# Designing a minibinder for the copper chaperone PCu(A)C

The surface covered by the binder ran across several strands of the target, over neighbouring proline-containing loops and onto a helix near its C-terminus. It combined exposed methionines with polar and charged side chains. The target was the copper chaperone PCu(A)C from Oceanospirillaceae, possibly one domain of the full protein.

Target sequence: MKKLITLLSALTLSVSVFAEVEVNHPYARAVPPGQPNSAAFMMLKNHSSDAVALTSAESSVAKAVELHTHTQADGVMKMRRISEIDIAANTTVELKPGGHHIMLIGLNRNLAIDETIDLKLNFNDGSSQQLEVKVQDVMTAMSKKHSH

Starting binder, 93 residues: QKFSEEDFKIVKEMLKIVNEALKNRGVDVEKVFDEALKLLKKIKNVPEKYRKQFEEEYRDYKESGKPSSYWVLWSLLDLIDALLAEMIEQNNQ

Predicted complex (target, then binder):
């Protein structure tokens, strides 16, 4: 007697966890050959009604990726590491020189203008975004931002 | 426009000076600050916060004794890039 196993393939509805954060104008700082570090900059727009935070990032080009900011200490802006970048509901946070930014520490190759690097952003809601980020100087990156 | 082609050339020279200093060990950080500030003063219409922050970072370096030259120069580079971004933004308003 053959058992009729009606294998209803469990339709695993792949619920894609989308980050509600839109990334605009991402670029990595072009640095001279042999430099051990660089940084990445971008706009982070939270489309959701809930606050979200960028909690970590990863790139294959760096030994470590850290979130940094400039804070005022004793009347002087000082760069320091932070645990997260908060993005209030329905707001945009700019990661920029002199502000919040992503540090790429211990580069394993030179970052030449117009090359791309991988950058993965992880958010506190469990979502992530994989980016291809172009290496640019600030002049070029800002020109592209304003051309549209 | 608030900032001229010559103003952007000056900022590019400031970036060049600091990037060259970042490549070297044992760099004279005071000389780098002096040269960058001299160049900054040639630019009219610089928002006061940048001039103030340059002067405050230089003072902090002098008062701190022995900070790492790399991270001090990196902070200066980042400030010059922030100025450059601001200049572009203001010219596009």
């Amino acid at each position: 007697m053959k058992k009729l196993i009606t294998l209803l393939s469990a339709l695993t509805l792949s619920v894609s966890v989308f980050a509600e954060v839109e990334v605009n104008h991402p670029y990595a700082r072009a640095v001279p050959p042999g430099q051990p570090n660089s940084a990445a900059f971008m706009m982070l727009k939270n489309h959701s009604s809930d606050a979200v935070a960028l909690t970590s990032a990863e790139s294959s080009v760096a030994k470590a990726v850290e979130l940094h900011t400039h804070t005022q200490a004793d009347g002087v802006m000082k760069m320091r590491r932070i645990s997260e970048i908060d993005i209030a509901a329905n707001t945009t946070v700019e990661l920029k020189p002199g502000g919040h930014h992503i540090m790429l520490i211990g580069l394993n190759r030179n970052l030449a203008i117009d090359e791309t690097i991988d950058l993965k952003l992880n958010f506190n809601d469990g979502s992530s975004q994989q980016l291809e980020v172009k290496v640019q100087d600030v002049m070029t990156a800002m020109s592209k931002k304003h051309s549209h | 426009q608030k900032f001229s082609e010559e103003d952007f050339k000056i900022v590019k020279e400031m970036l060049k000076i600091v990037n060259e200093a970042l490549k070297n060990r044992g760099v004279d950080v005071e000389k780098v600050f002096d040269e960058a500030l001299k160049l900054l003063k040639k630019i009219k219409n610089v928002p006061e916060k940048y001039r103030k922050q340059f002067e405050e970072e230089y003072r902090d370096y002098k008062e701190s004794g022995k900070p790492s030259s790399y991270w001090v120069l990196w902070s200066l580079l980042d400030l010059i890039d922030a100025l450059l971004a601001e200049m572009i933004e203001q010219n596009n308003q």

All structures and binding outcomes here were predicted from models of the complex, and none was measured.

The binder's fourth helix made most of the starting contacts, flanked by its first and third. Each mutant was built on the best design so far, called the template, and compared with it. Swaps always refer to binder residues.

## The surface around target Arg29 and His70

In our computational screen, E56Q/S75N/L77Q/D81I was predicted to weaken binding greatly. In the template, binder Asp81 formed a salt bridge with target Arg29 and touched Pro97 and Val138, while binder Leu77 lay against the same arginine. Isoleucine could not supply that charge, a plausible cost. However, the mutant could not be placed reliably on the target, so its contacts were unknown.

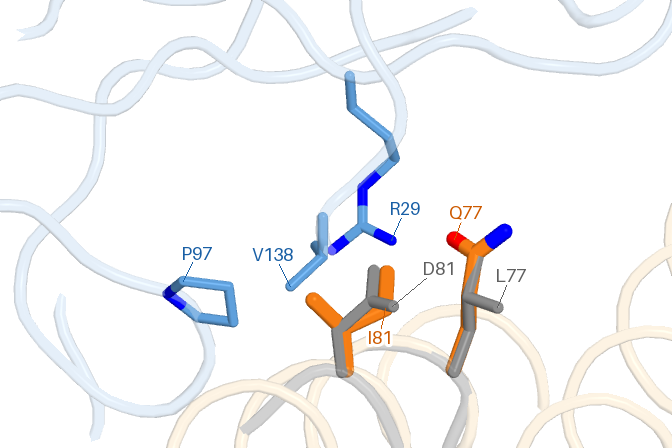
D81I and L77Q, laid onto the template's pose near target Arg29, Pro97 and Val138, with old side chains gray, new ones orange and target residues blue. Dashes in these pictures mark polar contacts in a single prediction; the text counts only contacts that most of the models share.

Following L22V/Q53R, the target was predicted to be bound about as well as by the template, which was retained. Binder position 22 grazed target Gln35 either way. Binder Gln53 had rested on target Met77, whereas arginine only brushed His70, Met77 and Gly98. The salt bridge from binder Asp78 to target Arg29 also disappeared, suggesting that it was dispensable.

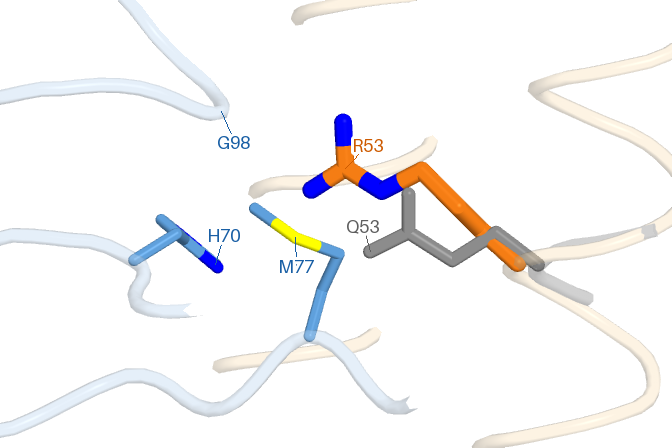
Q53R beside target His70, Met77 and Gly98.

Relative to the template, L22S/K23M/L77W/D78I made the predicted interaction weaker. Binder Ser22, Met23 and Trp77 all reached target Gln35, and the tryptophan also met Val31. Binder Ile78 still touched target His70 and Pro97, but lacked aspartate's salt bridge and its hydrogen bonds to His70 and the Gly98 backbone. Those polar losses may have outweighed the added contact.

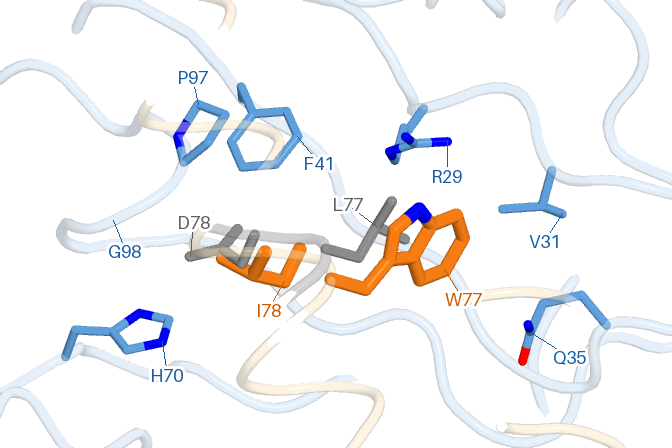
D78I and L77W among target Arg29, Val31, Gln35, His70, Pro97 and Gly98.

In the screen, F8Y/W71F/D78V/L84W was predicted to weaken binding sharply. Binder Val78 scarcely reached target His70 and could make none of aspartate's side-chain bonds. Phenylalanine at binder position 71 lost tryptophan's contacts with target Met79 and Met103. Binder Tyr8 left target Met139, and binder Trp84 kept that methionine but lost Val138. With losses at all four sites, no single swap could be blamed.

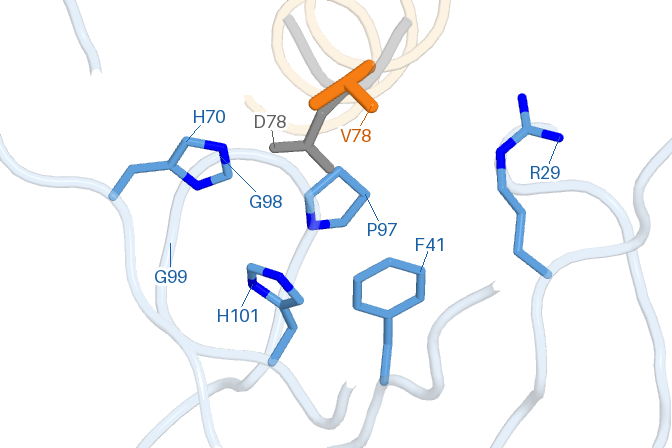
D78V near target Arg29, His70, Pro97 and Gly98.

## The target's helix and the patch around Met77

Following A85V/N92L, the target was predicted to be bound better, and this mutant became the template. Binder Ala85 had touched only target Met142, while the branched valine reached Pro97 too. Leucine at binder position 92 kept asparagine's contact with target His146. Extra nonpolar burial probably helped, although the swaps were not separated. The gain came despite losing the bridge from binder Asp78 to target Arg29 and a hydrogen bond from binder Glu89 to target His146.

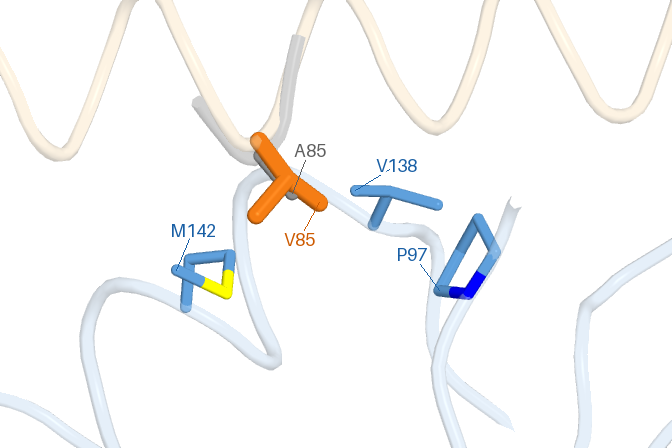
A85V next to target Pro97, Val138 and Met142.

Relative to this template, K23I/Q53K/E56M/Y58L made the predicted interaction stronger, and all four swaps were carried forward. Binder Glu56 had only skimmed target Gln72, but methionine settled against both Gln72 and Met77. Its flexible, nonpolar chain may have suited the target methionine better than a carboxylate. Binder Lys53 kept the Met77 contact, Ile23 shifted from target Pro32 to Gln35, and position 58 remained off the interface. Binder Arg59 also gained a hydrogen bond to the target's Gly75 backbone. The credit belonged to the group.

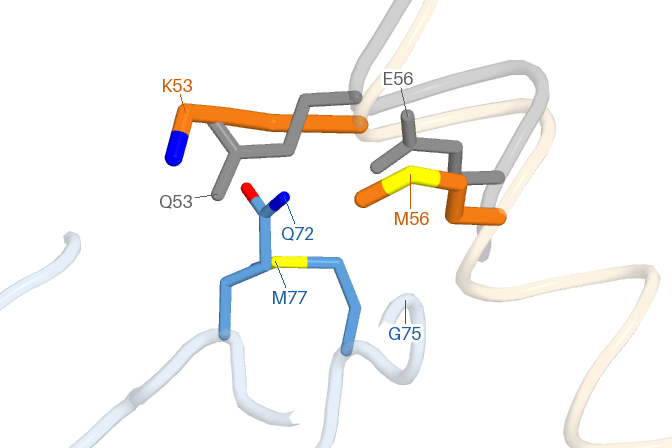
E56M and Q53K alongside target Gln72, Gly75 and Met77.

## The centre and flanks of the interface

In the screen, F8L/R59Y/D78P/L79F was predicted to weaken binding severely. Proline at binder position 78 lost the hydrogen bonds to target His70 and Gly98 and touched Met79 instead. Lacking a backbone NH, it may also have distorted the helix. Binder Phe79 met target Met77 where leucine had met His70, while binder Leu8 and Tyr59 made no lasting contact. The whole binder shifted its pose.

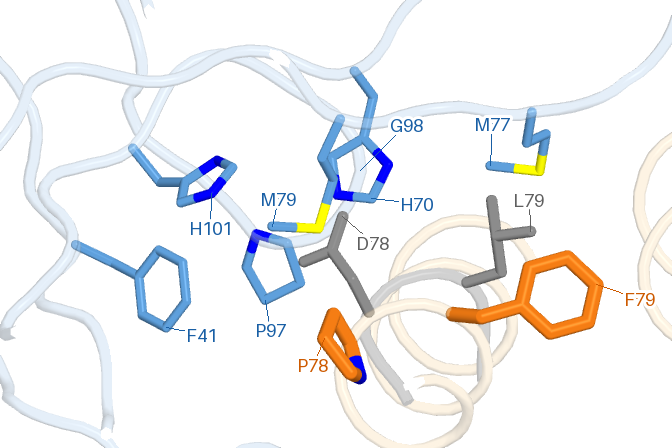
D78P and L79F near target His70, Met77, Met79 and Gly98.

Following N19G/I88L/E89K/L92I, the target was predicted to be bound far worse than by the template. Binder Glu89 had paired with target Lys145, despite sitting near the like-charged Glu94. Lysine lost that salt bridge and the Met142 contact, and approached target Lys96, inviting repulsion. Binder Leu88 retained only target Met142, where isoleucine had also covered Met139. Binder Gly19 hardly reached target Pro32, while Ile92 stayed on His146.

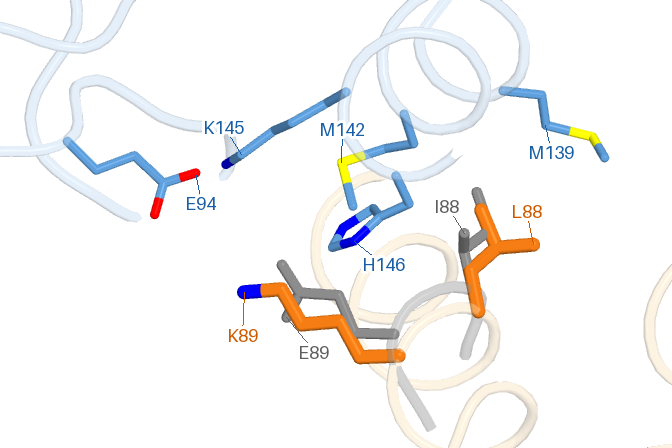
E89K and I88L by target Glu94, Met139, Met142 and Lys145.

Relative to the template, Q1G/K66G left the predicted interaction neither stronger nor weaker, and was not adopted. Both positions lay in binder loops and had no lasting target contact before or after, which probably explained the tolerance.

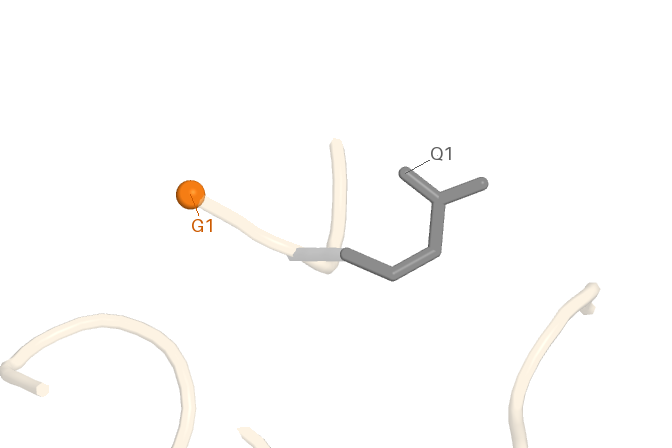
Q1G, with the old binder laid onto the new pose and no target residue close enough to draw.

In the screen, F8A/L15Y/V85A/I88M was predicted to weaken binding substantially. Binder Ala8 offered target Met139 little of the surface that phenylalanine had, and returning binder position 85 to alanine gave up target Pro97. Binder Met88 preserved both methionine contacts, while Tyr15 only brushed target Arg29 and Val138. Reduced nonpolar coverage was a likely cause.

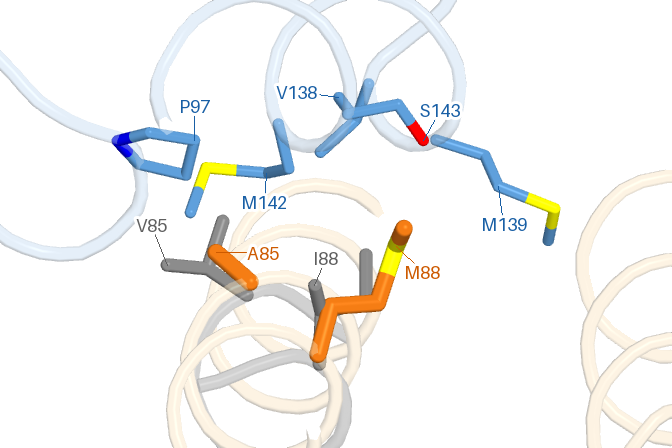
I88M and V85A near target Pro97, Met139 and Met142.

Following M56Y/Y70E/D78I/A82W, the target was predicted to be bound much worse. Binder Ile78 again lacked the hydrogen bonds to target His70 and Gly98. Glutamate at binder position 70 kept a bond to target Asn37 but lost tyrosine's bond to Gln35 and its ring contacts with Pro36 and Asn37. Binder Tyr56 traded target Gln72 and Met77 for Val76. Binder Trp82 added Met77 and Gly98 to alanine's Pro97 contact, but the extra bulk did not rescue the mutant.

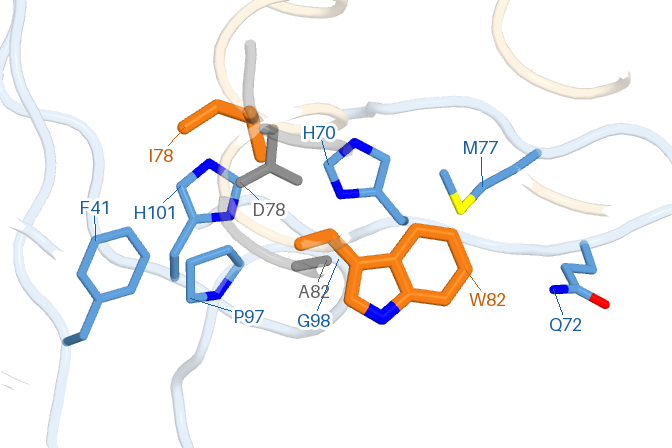
D78I and A82W amid target His70, Met77, Pro97 and Gly98.

## Polar contacts and their nonpolar neighbours

Relative to the template, S75V/E89K made the predicted interaction weaker. Binder position 75 remained only loosely in touch with the target. Binder Lys89 kept target Met142 this time, but again lost the bridge to Lys145. The charge reversal was the likelier cause, though it was not tested alone.

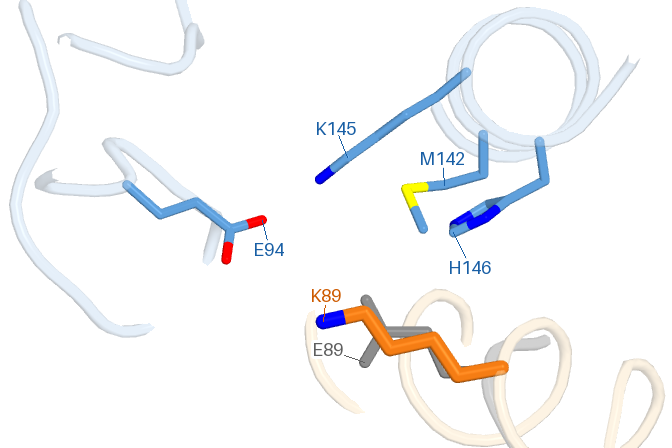
E89K beside target Glu94, Met142 and Lys145.

In the screen, F8W/E57S/W71I/L77Y was predicted to weaken binding greatly. Binder Glu57 had hydrogen-bonded to target His70 and leaned on Met77, whereas the short serine only grazed Met77. Binder Ile71 lost target Met79 and Met103, as phenylalanine had, suggesting that tryptophan's broad ring was needed to reach them. Binder Trp8 and Tyr77 kept their predecessors' partners, target Met139 and Arg29.

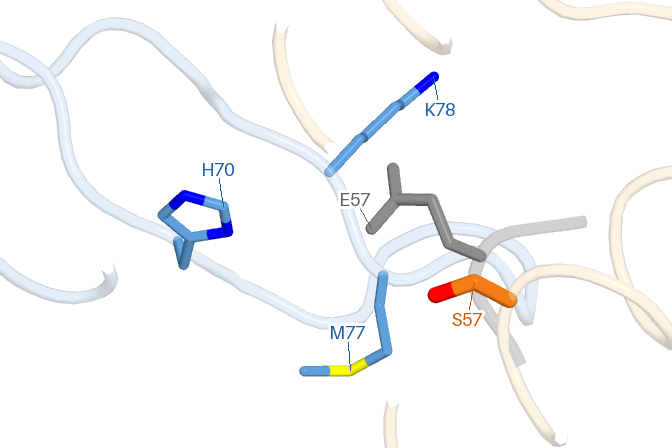
E57S near target His70, Met77 and Lys78.

Following R59A/D60A/L77V/L79A, the target was predicted to be bound worse than by the template. All four side chains became smaller. Binder Ala59 lost the bond to the target's Gly75 backbone, Ala79 left target His70, and Val77 only skimmed target Arg29. Binder Ala60 still touched target Val76. Several modest losses may have added up.

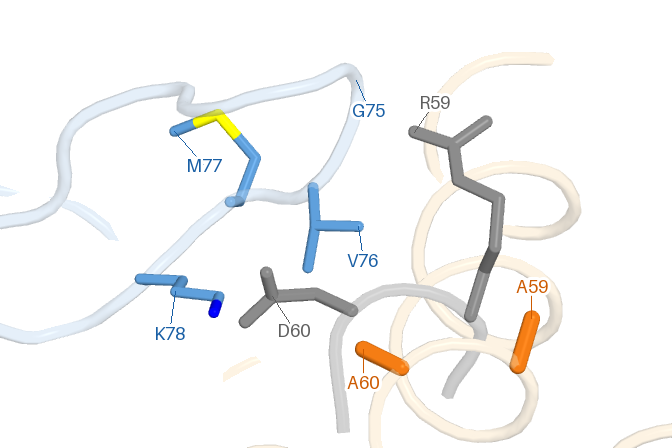
D60A and R59A by target Gly75, Val76, Met77 and Lys78.

Relative to the template, N19E/S75V left the predicted interaction about equally strong, and was not kept. Binder Glu19 retained target Pro32, gained a salt bridge with Arg29 and bonded through its backbone to Gln35. Binder Val75 now rested on target His70, but binder Leu79 left that residue, and Arg59 lost its bond to target Gly75. Gains and losses may have cancelled. This tolerance of valine added to the suspicion that lysine had been the problem in S75V/E89K.

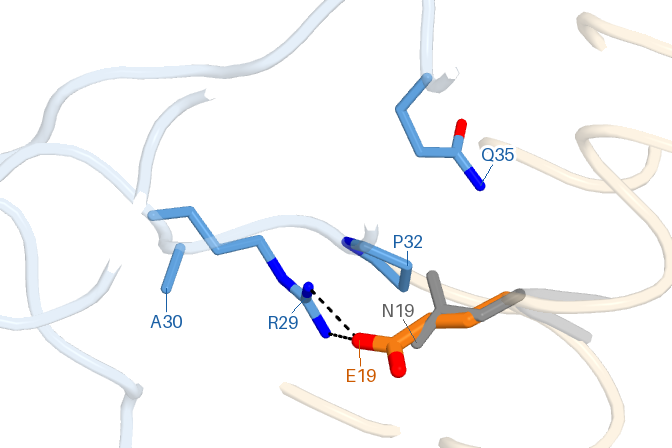
N19E next to target Arg29, Pro32 and Gln35.

In the screen, E57D/E89Q was predicted to weaken binding. Aspartate kept the charge at binder position 57 but, one carbon shorter, lost target His70 and Met77. Glutamine kept the length at binder position 89, and the target Met142 contact, but could not form a salt bridge with Lys145. Reach may therefore have mattered at one site and charge at the other.

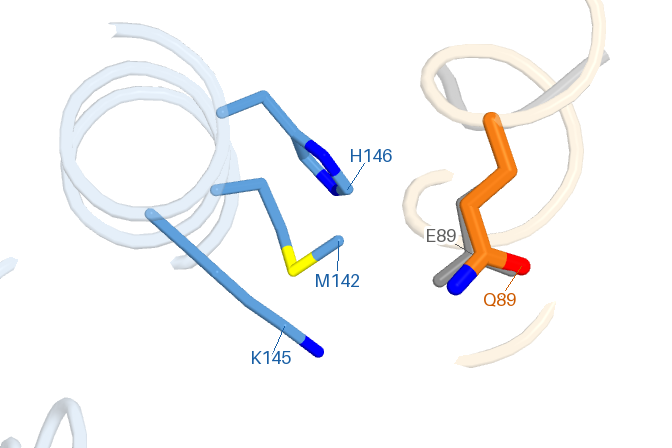
E89Q near target Met142, Lys145 and His146.

Following E57D/Y70M/S75L/L92S, the target was predicted to be bound worse than by the template. Binder Asp57 touched target Met77 here but again missed His70. Binder Met70 kept target Pro36 while losing tyrosine's hydrogen bonds to Gln35 and Asn37, and Ser92 scarcely reached target His146. Binder Leu75 gained contacts with target Met77, Lys78 and Met79, apparently too little to compensate.

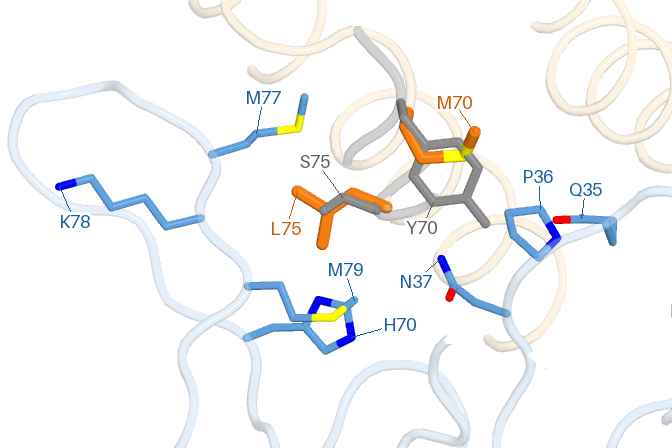
Y70M and S75L among target Gln35, Pro36, Asn37, Met77, Lys78 and Met79.

## What this target wants from a binder

The best design carried K23I/Q53K/E56M/Y58L/A85V/N92L. It was predicted to bind far better than the starting binder, with a confidently modelled interface.

Final binder: QKFSEEDFKIVKEMLKIVNEALINRGVDVEKVFDEALKLLKKIKNVPEKYRKKFEMELRDYKESGKPSSYWVLWSLLDLIDALLVEMIEQNLQ

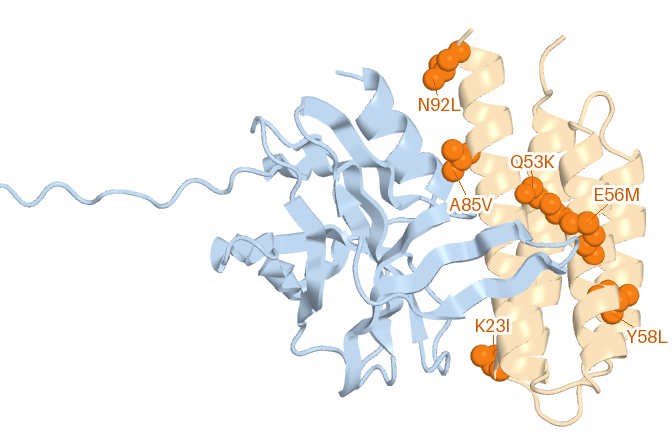
The whole final complex, with the target pale blue, the binder pale orange and side chains that differ from the start as orange spheres.

Because every mutant combined swaps, preferences at single positions remained inferences. The predictions favored nonpolar cover for the target's methionines: binder Trp71 and Trp74 over Met79 and Met103, Met56 against Met77, and Phe8, Leu84, Val85 and Ile88 along the surface formed by Met139 and Met142. Binder Leu92 extended this cover to target His146, and Leu77 lay against target Arg29.

They also favored precisely placed polar groups. Binder Asp78 bonded to target His70 and the Gly98 backbone, and binder Glu57 had the length to reach His70 as well. Binder Tyr70 supplied a ring for target Pro36 and hydrogen bonds to Gln35 and Asn37. Acids at binder positions 81 and 89 matched target Arg29 and Lys145.

The predictions argued against removing these acids, shortening Glu57, replacing Tyr70 or shrinking Trp71 and Phe8. Added bulk or a new salt bridge did not ensure a predicted gain, and both improvements came from adding nonpolar contact while leaving those residues in place.